# Designing a minibinder for a Paraburkholderia DUF6984 protein

The target is a DUF6984 family protein from Paraburkholderia. Its binding site spans strands and neighbouring loops, mixing acidic side chains with aromatic and aliphatic ones.

Target sequence: MLEKNFRPLATIEKNIVMKLISVVDDSENLTRQVESAYVKKIDEYGSLEFYVSEAVSYGNVSGPLVTGQQEDIDTAAISGPYINFILILKAGMISELDIYKDDGEKAVATYDPEKFFLSRGFPPNNQKDAMD

Starting binder, 93 residues: SVKKRITDIADRIADGVDDGNLKAAKEAQAEFEKEASKEDQQRVADELMKIAEQHHVDTSKLSPGANPLQVLLAFPPGFSVGHIKTRIHRVLN

Predicted starting complex, target first:
Amino acid sequence: MLEKNFRPLATIEKNIVMKLISVVDDSENLTRQVESAYVKKIDEYGSLEFYVSEAVSYGNVSGPLVTGQQEDIDTAAISGPYINFILILKAGMISELDIYKDDGEKAVATYDPEKFFLSRGFPPNNQKDAMD
Amino acid sequence: SVKKRITDIADRIADGVDDGNLKAAKEAQAEFEKEASKEDQQRVADELMKIAEQHHVDTSKLSPGANPLQVLLAFPPGFSVGHIKTRIHRVLN
């Protein structure tokens, strides 16, 4: 049963999550989870708690699946503190989107998934080097 | 405000651990225990345990009722202090 503060993803939220899962192989189950998900904003950064009840799990994966990073541009010309977007699974179900900046401060930049640098939450060997 | 003061104290616990300055971390923890309500102290400890579980941090050696500093000391070196602070802010604000 859904708590009353849960709602479908807003467009920007869906765009962020869909960008994150785009780097994951065999992501059809995750896409289905996003399409049926309800979310609750859980902090001032826009982190989300997910409720997904009637979707097929993505294996039995738990923990950080993928991280997106966007430079918070107004703070550095070359590189600055990153805004981090971590998609967390619990037993194959999307559980949380954690958003934080490396320095613990509020982000200045508008969130833009097209600017994400993506990395997998798994060991860095073959899967992180799959960029051709 | 009282919430800002409590949040600043909690941030200093995290900074002390990140800096490897156990004395500063212990002083901030003692100040947190003095200034924050028992409820806020529990909220922070619970949130830190949640991060630990999400990131597969080994918490098996922590006693029941571990305080925020004790939980943070279980985290591996290099775990993001910005991540910790953001999660602390989540439950104190």

All structures and outcomes here are computed predictions of the interface and its quality, untested by experiment.

At the start, binder helix 5 presents H83, T86, R87, H89 and R90 to the target around D43, Y45, D98 and Y100. Binder helix 3 and the loop after it reach target S62, P64 and E96. Each trial makes one or more swaps in the baseline, the best design so far, and is judged against it. Swaps always refer to binder residues.

## Helix 5 and its surroundings

Trial 1. What does H55L/T86I, in helices 3 and 5, do to the starting design?

Result: Predicted binding is weaker, so both swaps are dropped. Binder L55 keeps histidine's contact with target P64 and adds F122, while I86 lies against target Y45 and Y100 just as threonine does. These contacts do not explain the decline, and neither swap can be singled out.

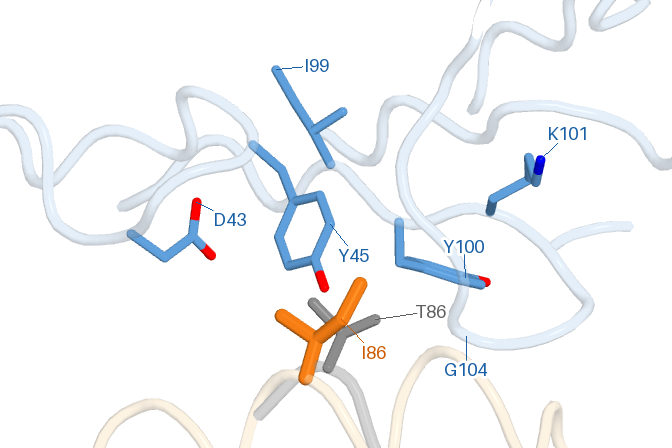
T86I near target Y45 and Y100, with the old side chain in gray, the new one in orange and target residues in blue. Throughout, dashed lines are the polar contacts of just the one model drawn; the discussion ignores those that don't recur across predictions.

Trial 2. How does S80V, in the loop before helix 5, fare?

Result: It ranks far lower. Serine only grazes target Y100 and D102, yet with valine the binder has no reliable placement. Valine's branching close to the backbone may suit this loop poorly.

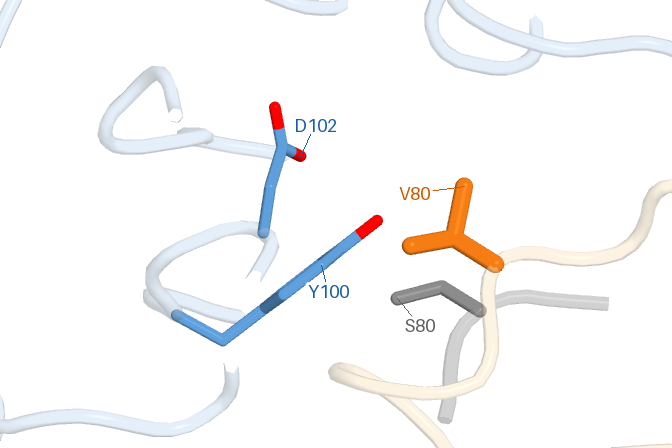
S80V beside target Y100 and D102.

Trial 3. What follows from R90Q in helix 5?

Result: Predicted affinity decreases sharply. Arginine forms salt bridges with target D43, E96 and D98, hydrogen-bonds to S47 and rests against I42 and D43. The glutamine variant gives no convincing complex, probably because a shorter, neutral side chain cannot engage this acidic cluster.

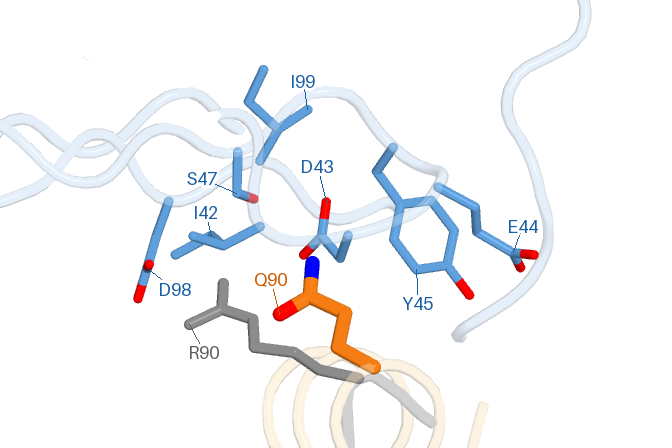
R90Q overlaid on the baseline pose, among target I42, D43, S47 and D98.

Trial 4. What is the effect of H83Y, also in helix 5?

Result: Predicted binding is much stronger, and H83Y enters the baseline. Histidine hydrogen-bonds to target D98 and leans on Y100. Tyrosine does both and also presses against target I86, D98 and F122. Its larger ring appears to fill a partly hydrophobic patch while still offering the aspartate a polar partner.

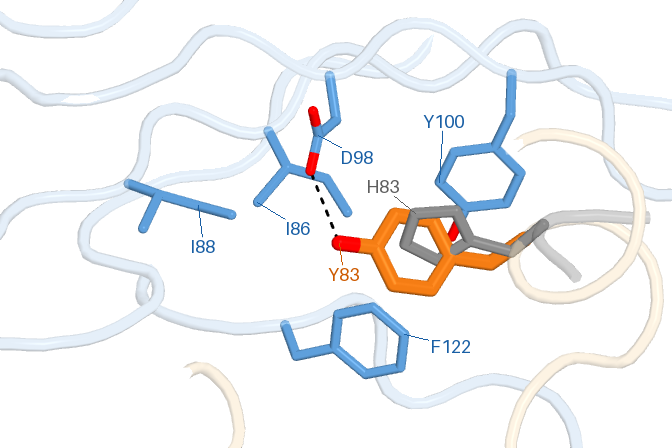
H83Y among target I86, D98, Y100 and F122.

Trial 5. Where does G78D/Y83H, pairing a loop swap with one in helix 5, place the design?

Result: It ranks lower, and the baseline stands. Binder G78 brushes target N125 and Q127, whereas aspartate finds no lasting partner. Histidine at 83 gives up the packing with target I86, D98 and F122. That loss is a plausible cause, although this trial cannot separate the swaps.

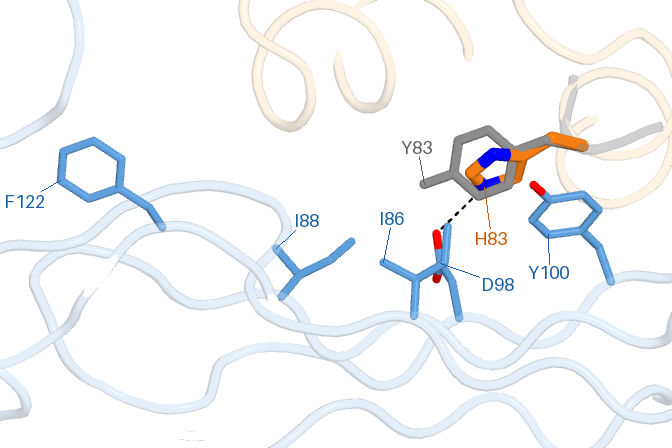
Y83H with target I86, D98, Y100 and F122.

Trial 6. What happens with an aromatic side chain at position 90, through R90Y?

Result: Predicted binding is far weaker. No dependable bound arrangement emerges. Tyrosine has bulk and can hydrogen-bond, but these apparently cannot replace arginine's salt bridges to target D43, E96 and D98.

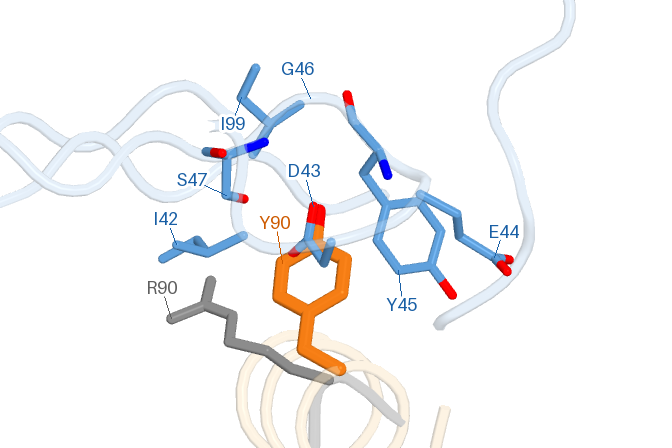
R90Y superimposed on the baseline pose, near target I42, D43, Y45 and S47.

Trial 7. How does helix 5 respond to Y83F/R90N?

Result: Predicted affinity decreases greatly, and the binder's position becomes uncertain. Phenylalanine lacks the hydroxyl that tyrosine can offer target D98, and asparagine lacks arginine's charge and reach. Given the earlier swaps at 90, R90N alone could account for the fall, so little can be concluded about phenylalanine.

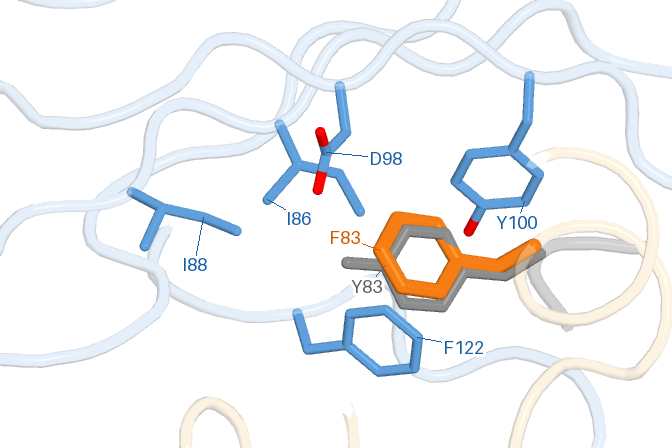
Y83F laid over the baseline pose, with target I86, D98, Y100 and F122.

Trial 8. What comes of removing a methyl group with T86S?

Result: The ranking is essentially unchanged, and threonine stays. Threonine touches target Y45 and Y100, while serine keeps only Y45. The contact with Y100 from this position therefore seems to contribute little.

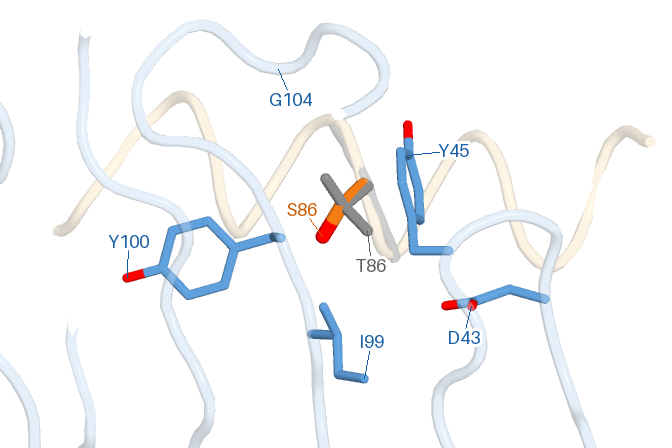
T86S beside target Y45 and Y100.

## Helices 1, 3 and 5

Trial 9. What does D11W/K50R, in helices 1 and 3, change?

Result: Predicted affinity increases, and both swaps join H83Y in the baseline. Binder D11 has no persistent contact, but tryptophan reaches the target loop at G104 and E105. Arginine at 50 preserves lysine's salt bridge to target E96, and elsewhere binder H89 gains contact with target E44. The added packing may be what helps, but neither swap is tested alone.

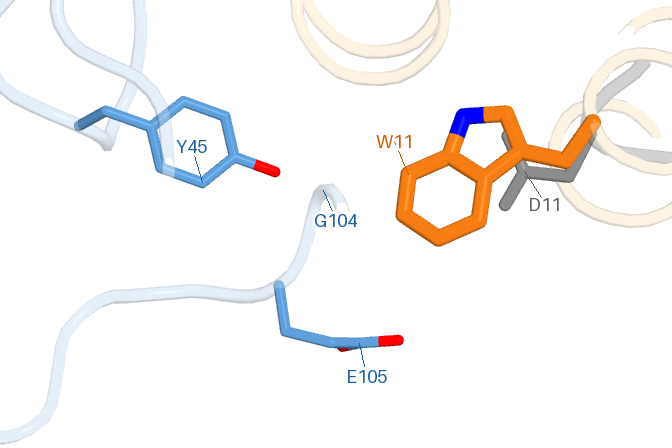
D11W near target Y45, G104 and E105.

Trial 10. How does a tryptophan in helix 5, T86W, compare?

Result: The design ranks far lower. Threonine fits against target Y45 and Y100, whereas the tryptophan variant cannot be placed with confidence. Since serine is tolerated and the pair containing isoleucine ranks lower, limited room is a reasonable inference.

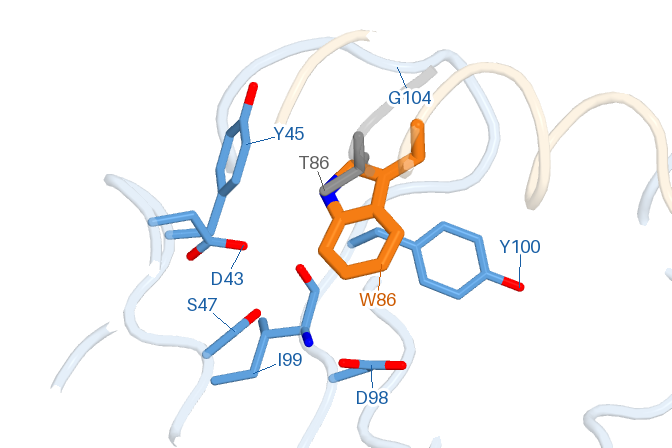
T86W among target D43, Y45, D98 and Y100.

Trial 11. What does an amide in place of the ring, Y83N, do?

Result: Predicted binding is much weaker. Asparagine retains target Y100 but loses I86, F122 and the hydrogen bond to D98. Binder F79 also leaves target F122. Binder S80 settles against target Y100, and binder G82 gains a backbone-to-backbone hydrogen bond with target D102, but these seem insufficient to offset the short side chain at 83.

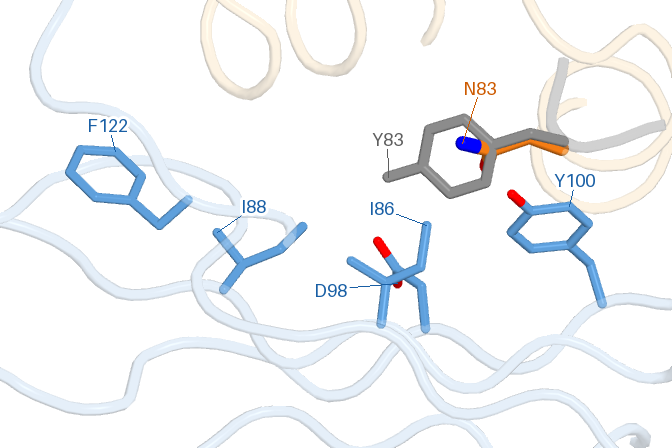
Y83N surrounded by target I86, D98, Y100 and F122.

Trial 12. And what about Y83H on its own?

Result: Predicted affinity decreases, so tyrosine remains. Histidine holds target Y100 and the hydrogen bond to D98 but misses I86 and F122. Binder S80 and G82 gain the same contacts as with asparagine. The order of tyrosine, then histidine, then asparagine suggests that both ring surface and reaching target D98 matter.

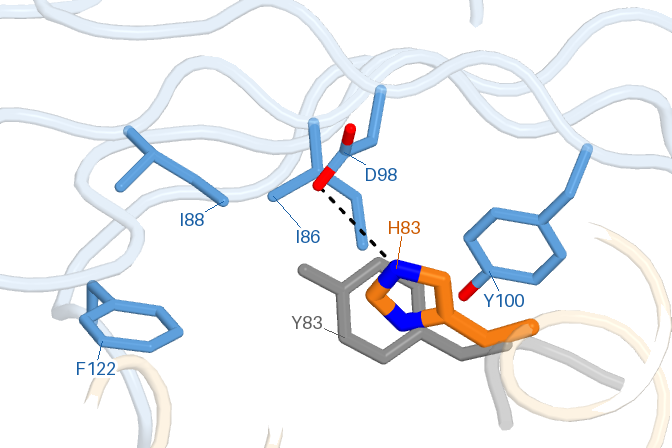
Y83H facing target I86, I88, D98, Y100 and F122.

## The loop around position 80 and the adjoining helix

Trial 13. How does the loop take S80P?

Result: Predicted binding is stronger, and S80P is carried forward. In the current baseline, serine only skims target Y100, F122 and N125. Proline nestles against target Y100, F122 and P123. Because valine ranks far lower here, albeit in an earlier baseline, hydrophobicity alone is an unlikely explanation. Proline's compact ring and restricted backbone may fit the loop's bound shape.

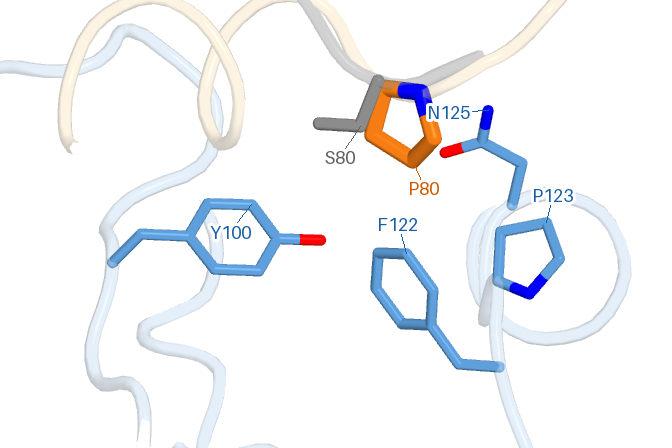
S80P beside target Y100, F122, P123 and N125.

Trial 14. What is the outcome of F79E/Y83E, spanning the loop and helix 5?

Result: It ranks far lower, with no trustworthy model of the complex. In the baseline, both aromatic rings lie against target F122, and binder Y83 also meets target I86, D98 and Y100. The glutamates probably sacrifice that packing and bring negative charge toward an acidic surface. Their separate effects are unknown.

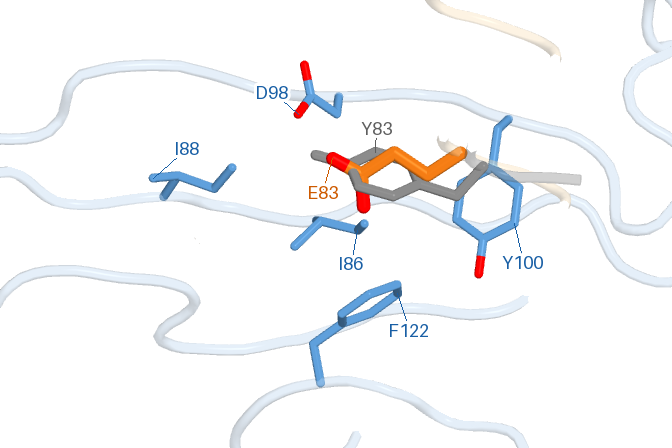
Y83E overlaid on the baseline pose, among target I86, D98, Y100 and F122.

Trial 15. What happens when R90K exchanges one positive side chain for another?

Result: Predicted affinity decreases steeply. Like the other replacements at 90, lysine leaves the binder without a well-defined position on the target. Charge alone thus seems insufficient. Arginine's broad, flat guanidinium group can donate hydrogen bonds in several directions, which may be needed to engage target D43, S47, E96 and D98 together.

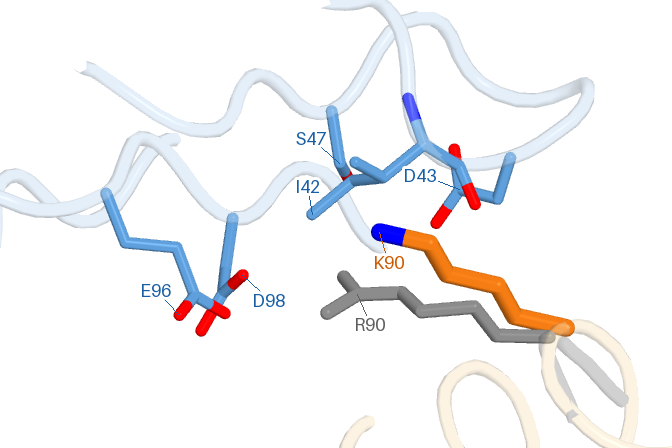
R90K superimposed on the baseline pose, with target D43, S47, E96 and D98.

Trial 16. What does adding a side chain with G82H, early in helix 5, bring?

Result: Predicted binding is far weaker, and glycine stays. Glycine lightly touches the target stretch from Y100 to G104. Histidine makes fuller contact with target Y100, D102, D103 and G104, but binder W11 loses target G104 and E105, and binder H89 loses target E44. The extra bulk may wedge the partners apart, trading distant contacts for local ones.

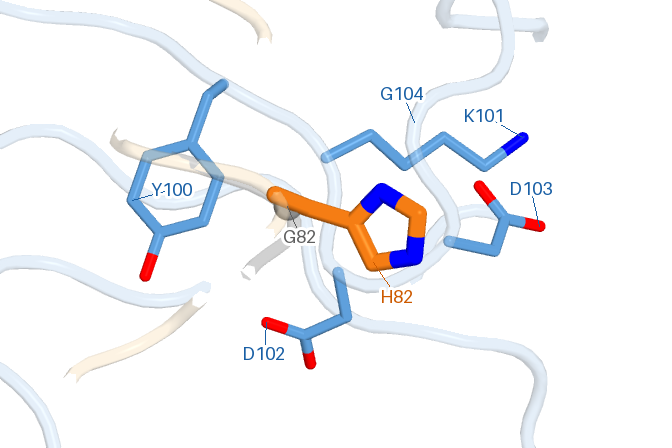
G82H alongside target Y100, K101, D102, D103 and G104.

## The whole interface

The best design overall comes from trial 13. It carries D11W/K50R/S80P/H83Y, ranks far higher than the start and has a confidently predicted interface.

Final sequence: SVKKRITDIAWRIADGVDDGNLKAAKEAQAEFEKEASKEDQQRVADELMRIAEQHHVDTSKLSPGANPLQVLLAFPPGFPVGYIKTRIHRVLN

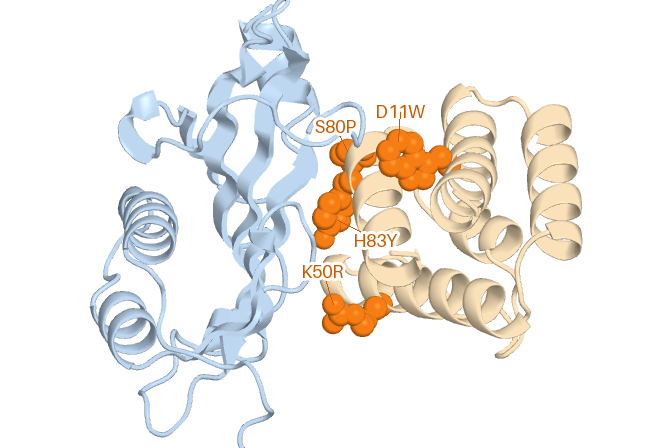
The final complex, with the target in pale blue, the binder in pale orange and side chains that differ from the start as orange spheres.

The predictions favor a binder anchored through helix 5. Position 90 calls for arginine, facing target D43, E96 and D98, with binder R87 adding salt bridges nearby. Position 83 does best with tyrosine, which combines packing against target I86, Y100 and F122 with a hydrogen bond to D98.

Around these anchors, the models prefer proline at 80, glycine at 82 and a small residue, threonine or serine, at 86. Binder F79 and H55 rest against target F122, and binder H89 against target E44 and Y45. Binder W11 and R50 are favored as a pair, the first covering target G104 and E105 and the second pairing with target E96.

The predictions argue against replacing binder R90, even with lysine, shortening the side chain at 83, placing valine at 80, or making 79 and 83 both acidic. They also disfavor bulky rings at 82 and 86, where the helix appears to need a close approach to the target.